Interviewer: The target is the RNA-binding protein KhpA from Chloroflexota: MKDLVAFLVESLVEHPDEVVVTEVRDRATTVVELAVAAPDMGRIIGKGGRVIDSIRTLIQVRAAKEGRRVELELLEADEMR

The starting antibody Fv is: VH: EVQLQQSGPELVKPGASVKMSCKASGYTFTTFVMHWVKQKPGQGLEWIGYIIPKTGETKYNEKFKGKATLTSDKSSSTAYMELSSLTSEDSAVYYCARDWTFKYWGQGTLVTVSA VL: DIVMTQSPATLSVTPGDRVSLSCRASQSVSEILHWYRQKSHESPRLLIKYASRSVSGIPSRFSGSGSGSDFTLSINSVEPEDVGVYYCQNIFDEPLTFGSGTKLEIK

Co-folded model of the target and the binder:
Amino acid sequence: MKDLVAFLVESLVEHPDEVVVTEVRDRATTVVELAVAAPDMGRIIGKGGRVIDSIRTLIQVRAAKEGRRVELELLEADEMR
Amino acid sequence: EVQLQQSGPELVKPGASVKMSCKASGYTFTTFVMHWVKQKPGQGLEWIGYIIPKTGETKYNEKFKGKATLTSDKSSSTAYMELSSLTSEDSAVYYCARDWTFKYWGQGTLVTVSA
Amino acid sequence: DIVMTQSPATLSVTPGDRVSLSCRASQSVSEILHWYRQKSHESPRLLIKYASRSVSGIPSRFSGSGSGSDFTLSINSVEPEDVGVYYCQNIFDEPLTFGSGTKLEIK
């Protein structure tokens, strides 16, 4: 999951070197944590949330093929430590 | 500790302009966007817009285009908002707030427009 | 513009009560919504981010739920310090509109 999210997000943002994606498993649920540079966060959640919703939809479809659930969580820069 | 310190209250006449400040400390100023929010006395909150200090880029609520101008100064870690052509409808407390979770807020700047 | 409708407008409670505050969006905001409490003469304070996520330093009695257009802030045991106005905010689409607020009072 994290490699797919990283690929999509890094292709869309102005600061791909600041993209951090981590994956945490809890039973049948996978939580993908995403952090981007603050200016890029507006690009991810702005414009009617189309970017973040599209990413969420894609990973949910992939997780369903594997019989799993996935959640996508947005982190701020200071939440990573 | 993260702090947003706003400039003091302003008493101004209709038709004038006012420029207020929001000085950031306790973090790297250029890492986060800065939002501005209006609150008329006894009323709710209105989002004005944001500035990206790293690049100077801004985004405005259409309602405030032509009324508010957002700028920043990286060297002093300070964001600014200027309000032009003041009317009584501009009398309010104005807040700055950091980034997309709005966790950190300034204490507010009271603007009173009085003839 | 996305209209955020909060109800009730005013809520009078006794300390220890469990309360629920409603926020309804005029169109889906996914889960991209924050909740705040504003005490008299203070700036707003973030209580819950992204509809249901906890915020460091906020008492665990505050919780959030919902997705899409219907959201709830719950306080499982109201304390006297919880007096204030509660706002929800759309972060999903510009302008980033706030709800009209729910005023919480102690009887």

Designer: All structures and binding effects here are computed, and would need experiments to confirm them.

Interviewer: Numbering sequentially along each chain, the first candidate is light-chain p.Tyr50His, in CDR-L2. How does it fare?

Designer: It is predicted to diminish binding. The tyrosine rests against Leu74 on a target strand, whereas the histidine version has no reliably modelled position on the target. A smaller, more polar ring is probably a poorer partner for leucine.

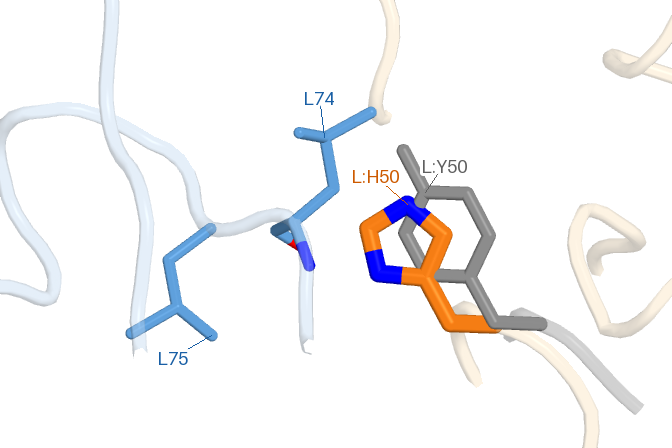
Light-chain p.Tyr50His beside target Leu74 and Leu75, with the old side chain gray, the new one orange and target residues blue. The close-ups each come from a single predicted structure, whose polar contacts are dashed; some don't hold up in repeat predictions, and the text doesn't count them.

Interviewer: What about heavy-chain p.Lys54Ala, in CDR-H2?

Designer: That replacement is computed to be unfavorable. The lysine only grazes target Glu18, but opposite charges attract even without close contact, and alanine may forfeit that attraction. The candidate's complex is too uncertain to confirm this.

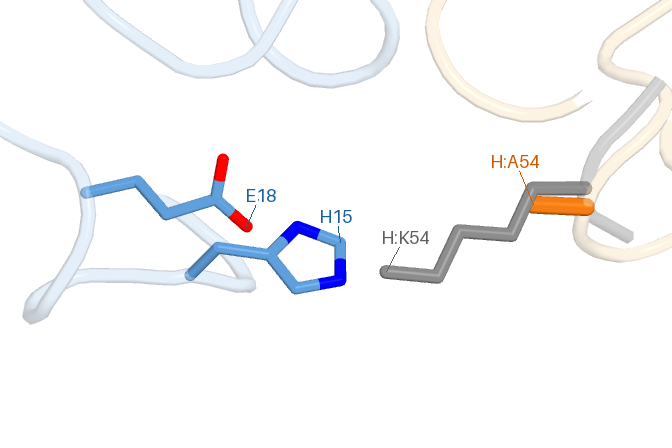
Heavy-chain p.Lys54Ala near target His15 and Glu18.

Interviewer: And heavy-chain p.Lys54Tyr, at the same position?

Designer: It is predicted to be deleterious, so the starting design stands. No dependable binding arrangement emerges. Tyrosine offers bulk and a hydroxyl but, like alanine, no positive charge for target Glu18, which suggests that filling the space is not enough.

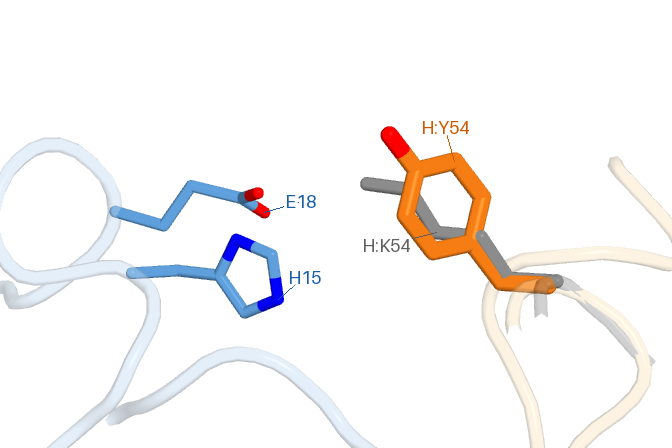
Heavy-chain p.Lys54Tyr laid onto the earlier design's pose, with target His15 and Glu18.

Interviewer: In CDR-H3, what does heavy-chain p.Thr101Lys do?

Designer: It is predicted to diminish binding. The threonine sits against target Glu76 and hydrogen-bonds to it through both backbone and side chain. Lysine complements glutamate in charge, but may be too long to keep that close fit. Its own contacts cannot be assigned with confidence.

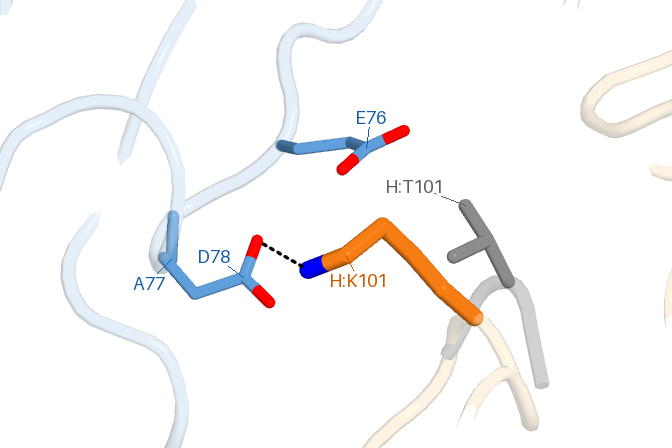
Heavy-chain p.Thr101Lys with target Glu76, Ala77 and Asp78.

Interviewer: How does heavy-chain p.Thr31Val, in CDR-H1, compare?

Designer: It is predicted to boost binding, and this candidate becomes the best design so far. Valine keeps threonine's branched shape while exchanging a hydroxyl for a methyl group. Both residues only brush target Ala38 and Ala77, so the contacts do not explain the gain, though a nonpolar group may be more at home near alanines.

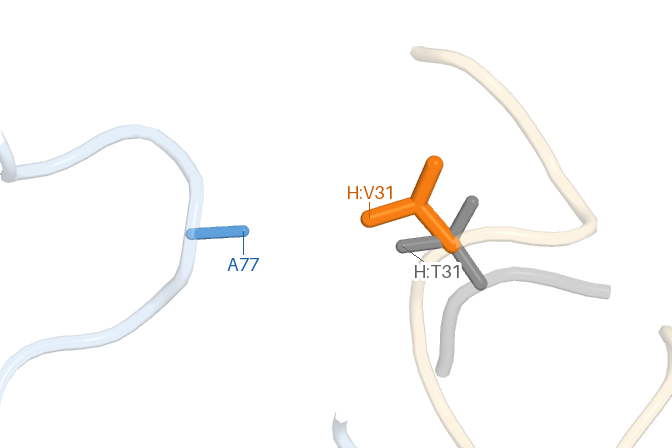
Heavy-chain p.Thr31Val beside target Ala77.

Interviewer: With that valine carried forward, what comes of heavy-chain p.Lys54Arg?

Designer: The replacement is computed to be strongly unfavorable. Arginine preserves the positive charge near target Glu18, yet the antibody's placement becomes uncertain. Charge alone therefore cannot explain the preference for lysine over alanine, tyrosine and arginine. The site may need both the charge and lysine's compact tip.

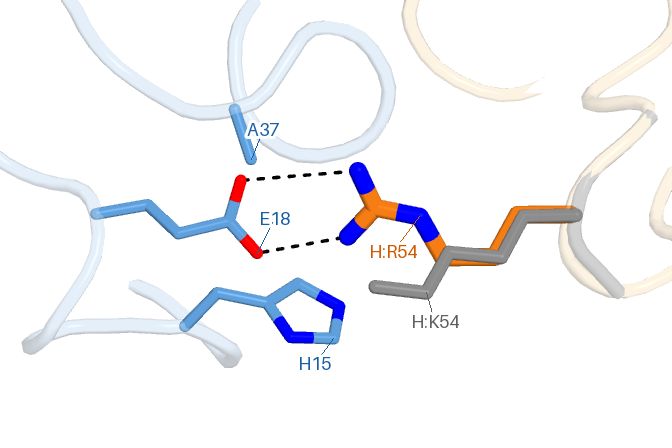
Heavy-chain p.Lys54Arg with target His15, Glu18 and Ala37.

Interviewer: What happens with heavy-chain p.Asp99Lys, in CDR-H3?

Designer: It is predicted to diminish binding sharply. The aspartate lies against target Glu76, putting like charges together, so a reversal looks attractive on paper. However, the lysine version yields no trustworthy complex. Its long, positive side chain may not fit here, or may disturb the loop.

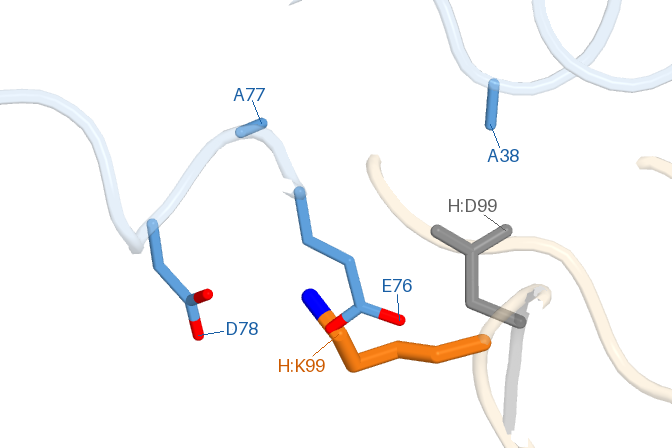
Heavy-chain p.Asp99Lys laid onto the earlier design's pose, with target Ala38, Glu76, Ala77 and Asp78.

Interviewer: And light-chain p.Glu94Thr, in CDR-L3?

Designer: That is predicted to be highly deleterious. The glutamate has no lasting contact with the target, and the threonine candidate cannot be placed reliably, so contacts offer no explanation. An effect on the loop's shape is one possibility.

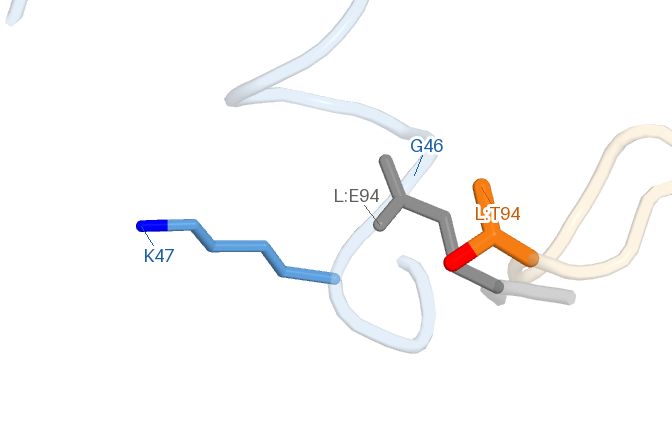
Light-chain p.Glu94Thr with target Gly46 and Lys47.

Interviewer: In the same loop, how does light-chain p.Phe92Tyr do?

Designer: It is computed to be unfavorable. The phenylalanine lies over Gly48 and Gly49 in a target loop, where the lack of side chains allows a close approach to the backbone. An added hydroxyl at the ring's tip may crowd that surface, although the tyrosine's position is unresolved.

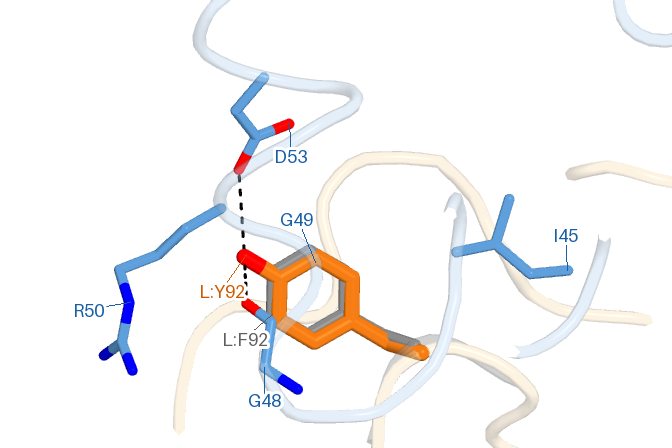
Light-chain p.Phe92Tyr with target Ile45, Gly48, Gly49, Arg50 and Asp53.

Interviewer: What is the result for heavy-chain p.Asp99Asn?

Designer: It is predicted to boost binding greatly, and joins heavy-chain Val31 in the best design so far. Asparagine is about the size of aspartate, but its neutral amide can donate a hydrogen bond. It stays against target Glu76 and now hydrogen-bonds to it. The likely benefit is that repulsion becomes attraction without the length that lysine brings.

Interviewer: Does anything change around it?

Designer: Target Glu76 also gains contact with heavy-chain Phe32 and a hydrogen bond from the backbone of heavy-chain Trp100. Farther away, light-chain Phe92 forms a backbone-to-backbone hydrogen bond with target Lys47, which is no longer close to the like charge of heavy-chain Lys59. Light-chain Asp93 loses its hydrogen bond to the backbone of target Gly48.

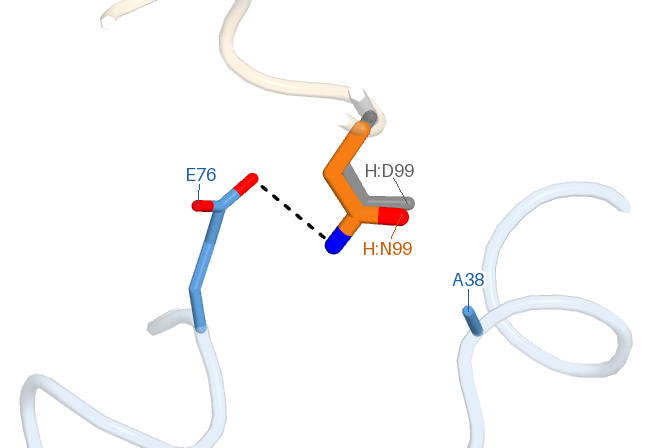
Heavy-chain p.Asp99Asn with target Ala38 and Glu76.

Interviewer: On that background, what does heavy-chain p.Thr101Val do?

Designer: It is predicted to be strongly deleterious. Valine mimics threonine's shape but lacks the hydroxyl that bonds to target Glu76, and no convincing complex results. Taken with the lysine replacement here, this suggests that the position needs a short side chain able to hydrogen-bond.

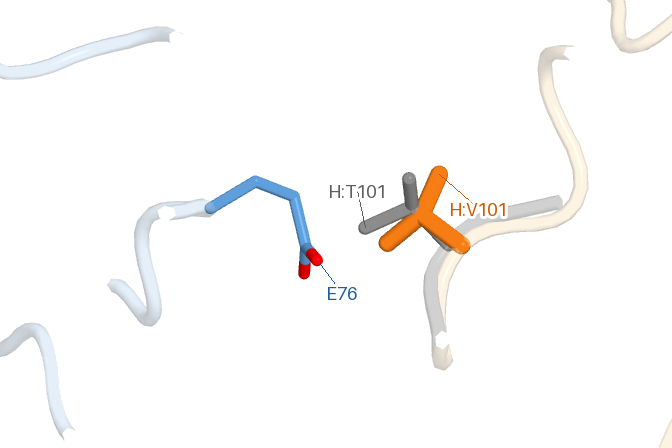
Heavy-chain p.Thr101Val beside target Glu76.

Interviewer: How about light-chain p.Phe92Gln?

Designer: This one is computed to be very unfavorable. In the best design so far, the phenylalanine leans on target Gly46 and Lys47, alongside its backbone bond to Lys47. With glutamine, the binding arrangement is unclear. A flexible, polar side chain may give up the ring's packing and supply little in return.

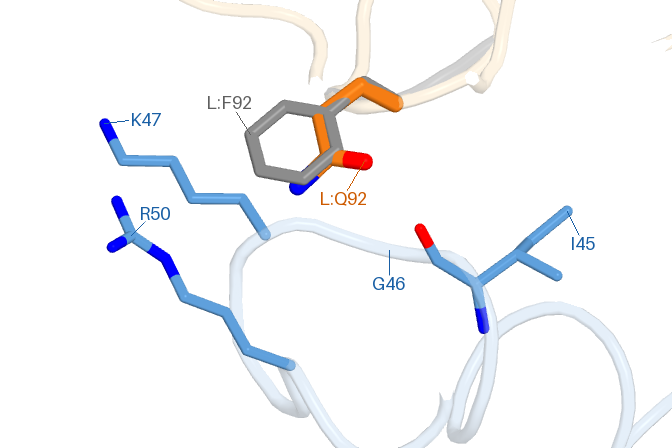
Light-chain p.Phe92Gln laid onto the earlier design's pose, with target Ile45, Gly46, Lys47 and Arg50.

Interviewer: Back in CDR-L2, what about light-chain p.Tyr50Phe?

Designer: It is predicted to be roughly neutral, so tyrosine stays. Phenylalanine keeps the contact with target Leu74 and also reaches Ile45. The hydroxyl thus seems dispensable, and the contrast with histidine points to the hydrophobic six-membered ring as the useful part.

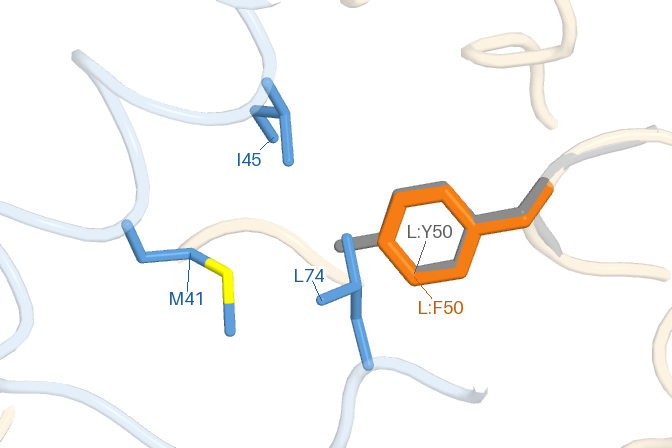
Light-chain p.Tyr50Phe with target Met41, Ile45 and Leu74.

Interviewer: What comes of light-chain p.Phe92Thr?

Designer: It is predicted to be highly beneficial, and is carried into the best design so far. Threonine nestles against target Ile45 and Gly48, giving up phenylalanine's contacts with Gly46 and Lys47, including the backbone bond. Its short, branched side chain may fit this glycine-rich stretch better than an aromatic ring or the longer glutamine.

Interviewer: Is the effect purely local?

Designer: No. Light-chain Ser30 gains contact with target Gly49, and light-chain Arg53 settles against target Glu73 in a salt bridge. Meanwhile, heavy-chain Phe32 loses contact with target Glu76, and heavy-chain Trp100 with target Gly42 and Ile45. The predicted gain may partly reflect this wider resettling.

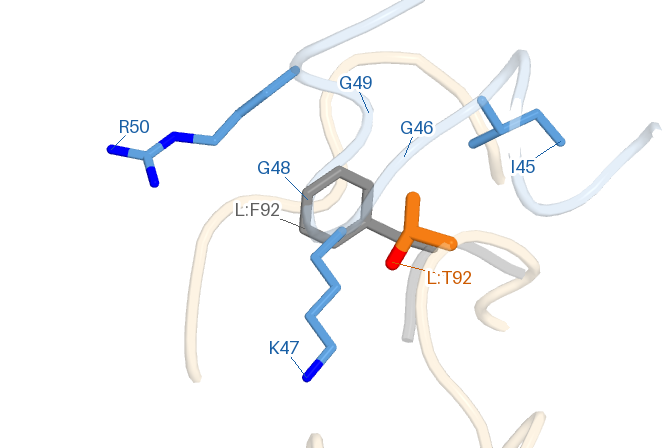
Light-chain p.Phe92Thr with the target stretch from Ile45 to Arg50.

Interviewer: How does heavy-chain p.Asn99Glu compare with that design?

Designer: It is predicted to diminish binding, so asparagine remains. Glutamate still touches target Glu76, but the hydrogen bond to it disappears, as does the one from the backbone of heavy-chain Trp100. Light-chain Arg53 gains a hydrogen bond to the backbone of target Leu74, apparently without compensating. This supports a preference for a neutral donor over an acid beside Glu76.

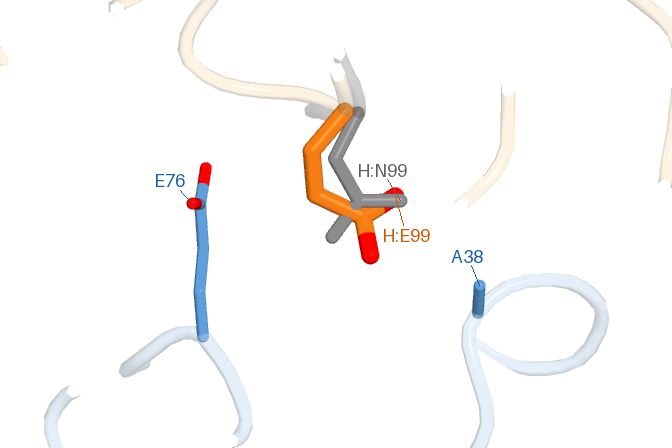
Heavy-chain p.Asn99Glu with target Ala38 and Glu76.

Interviewer: And light-chain p.Arg53Lys, in CDR-L2?

Designer: The replacement is predicted to be about neutral, and arginine is retained. Lysine preserves the close contact and salt bridge with target Glu73 and adds a bridge to Glu71. Either positive residue seems to serve, perhaps because an extra salt bridge gains little once the charges' lost hydration is paid for.

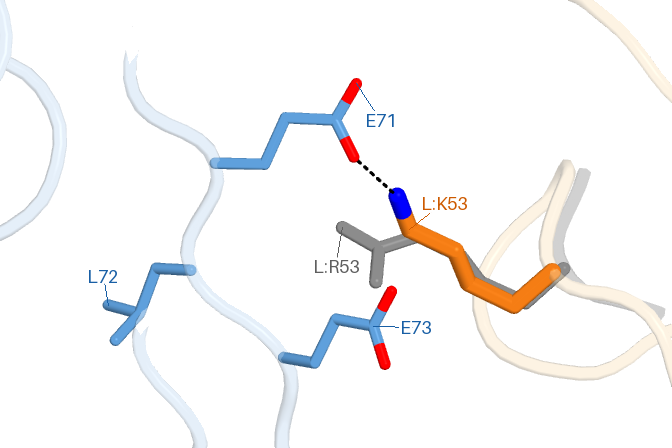
Light-chain p.Arg53Lys with target Glu71, Leu72 and Glu73.

Interviewer: Which design is best overall?

Designer: The one combining heavy-chain p.Thr31Val + p.Asp99Asn with light-chain p.Phe92Thr. It is computed to be far more favorable than the start, with a confidently modelled interface.

Its sequence is: VH: EVQLQQSGPELVKPGASVKMSCKASGYTFTVFVMHWVKQKPGQGLEWIGYIIPKTGETKYNEKFKGKATLTSDKSSSTAYMELSSLTSEDSAVYYCARNWTFKYWGQGTLVTVSA VL: DIVMTQSPATLSVTPGDRVSLSCRASQSVSEILHWYRQKSHESPRLLIKYASRSVSGIPSRFSGSGSGSDFTLSINSVEPEDVGVYYCQNITDEPLTFGSGTKLEIK

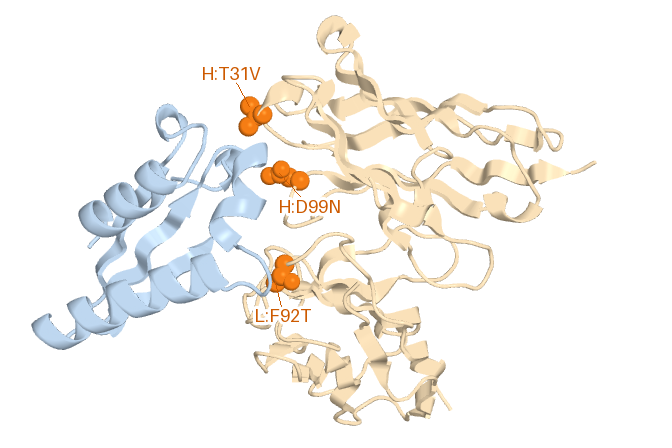
The whole final complex, with the target pale blue, the binder pale orange and side chains that differ from the start as orange spheres.

Interviewer: What does this target want from a binder?

Designer: The predictions favor short, neutral hydrogen-bond donors at target Glu76, namely heavy-chain Asn99 and Thr101. Positive residues meet the target's acids: heavy-chain Arg98 pairs with Glu76 and Asp78, heavy-chain Lys54 with Glu18, light-chain Lys49 with Glu79, and arginine or lysine at light-chain position 53 with Glu73.

For packing, they favor tyrosine or phenylalanine at light-chain position 50 against target Leu74, compact light-chain Thr92 against target Ile45 and Gly48, and heavy-chain Val31 at the edge. Heavy-chain Trp100 also engages target Ala38, Met41 and Glu76, though it, like heavy-chain Arg98 and light-chain Lys49, is untested by replacement.

Interviewer: And what should a binder avoid?

Designer: In the heavy chain, the predictions disfavor an acid or lysine at 99, lysine or valine at 101, and alanine, tyrosine or even arginine at 54. In the light chain, they disfavor histidine at 50, aromatic rings or glutamine at 92, and threonine in place of Glu94, despite its lack of steady contact. Around target Glu76 especially, size and hydrogen bonding appear to matter more than simply adding opposite charge.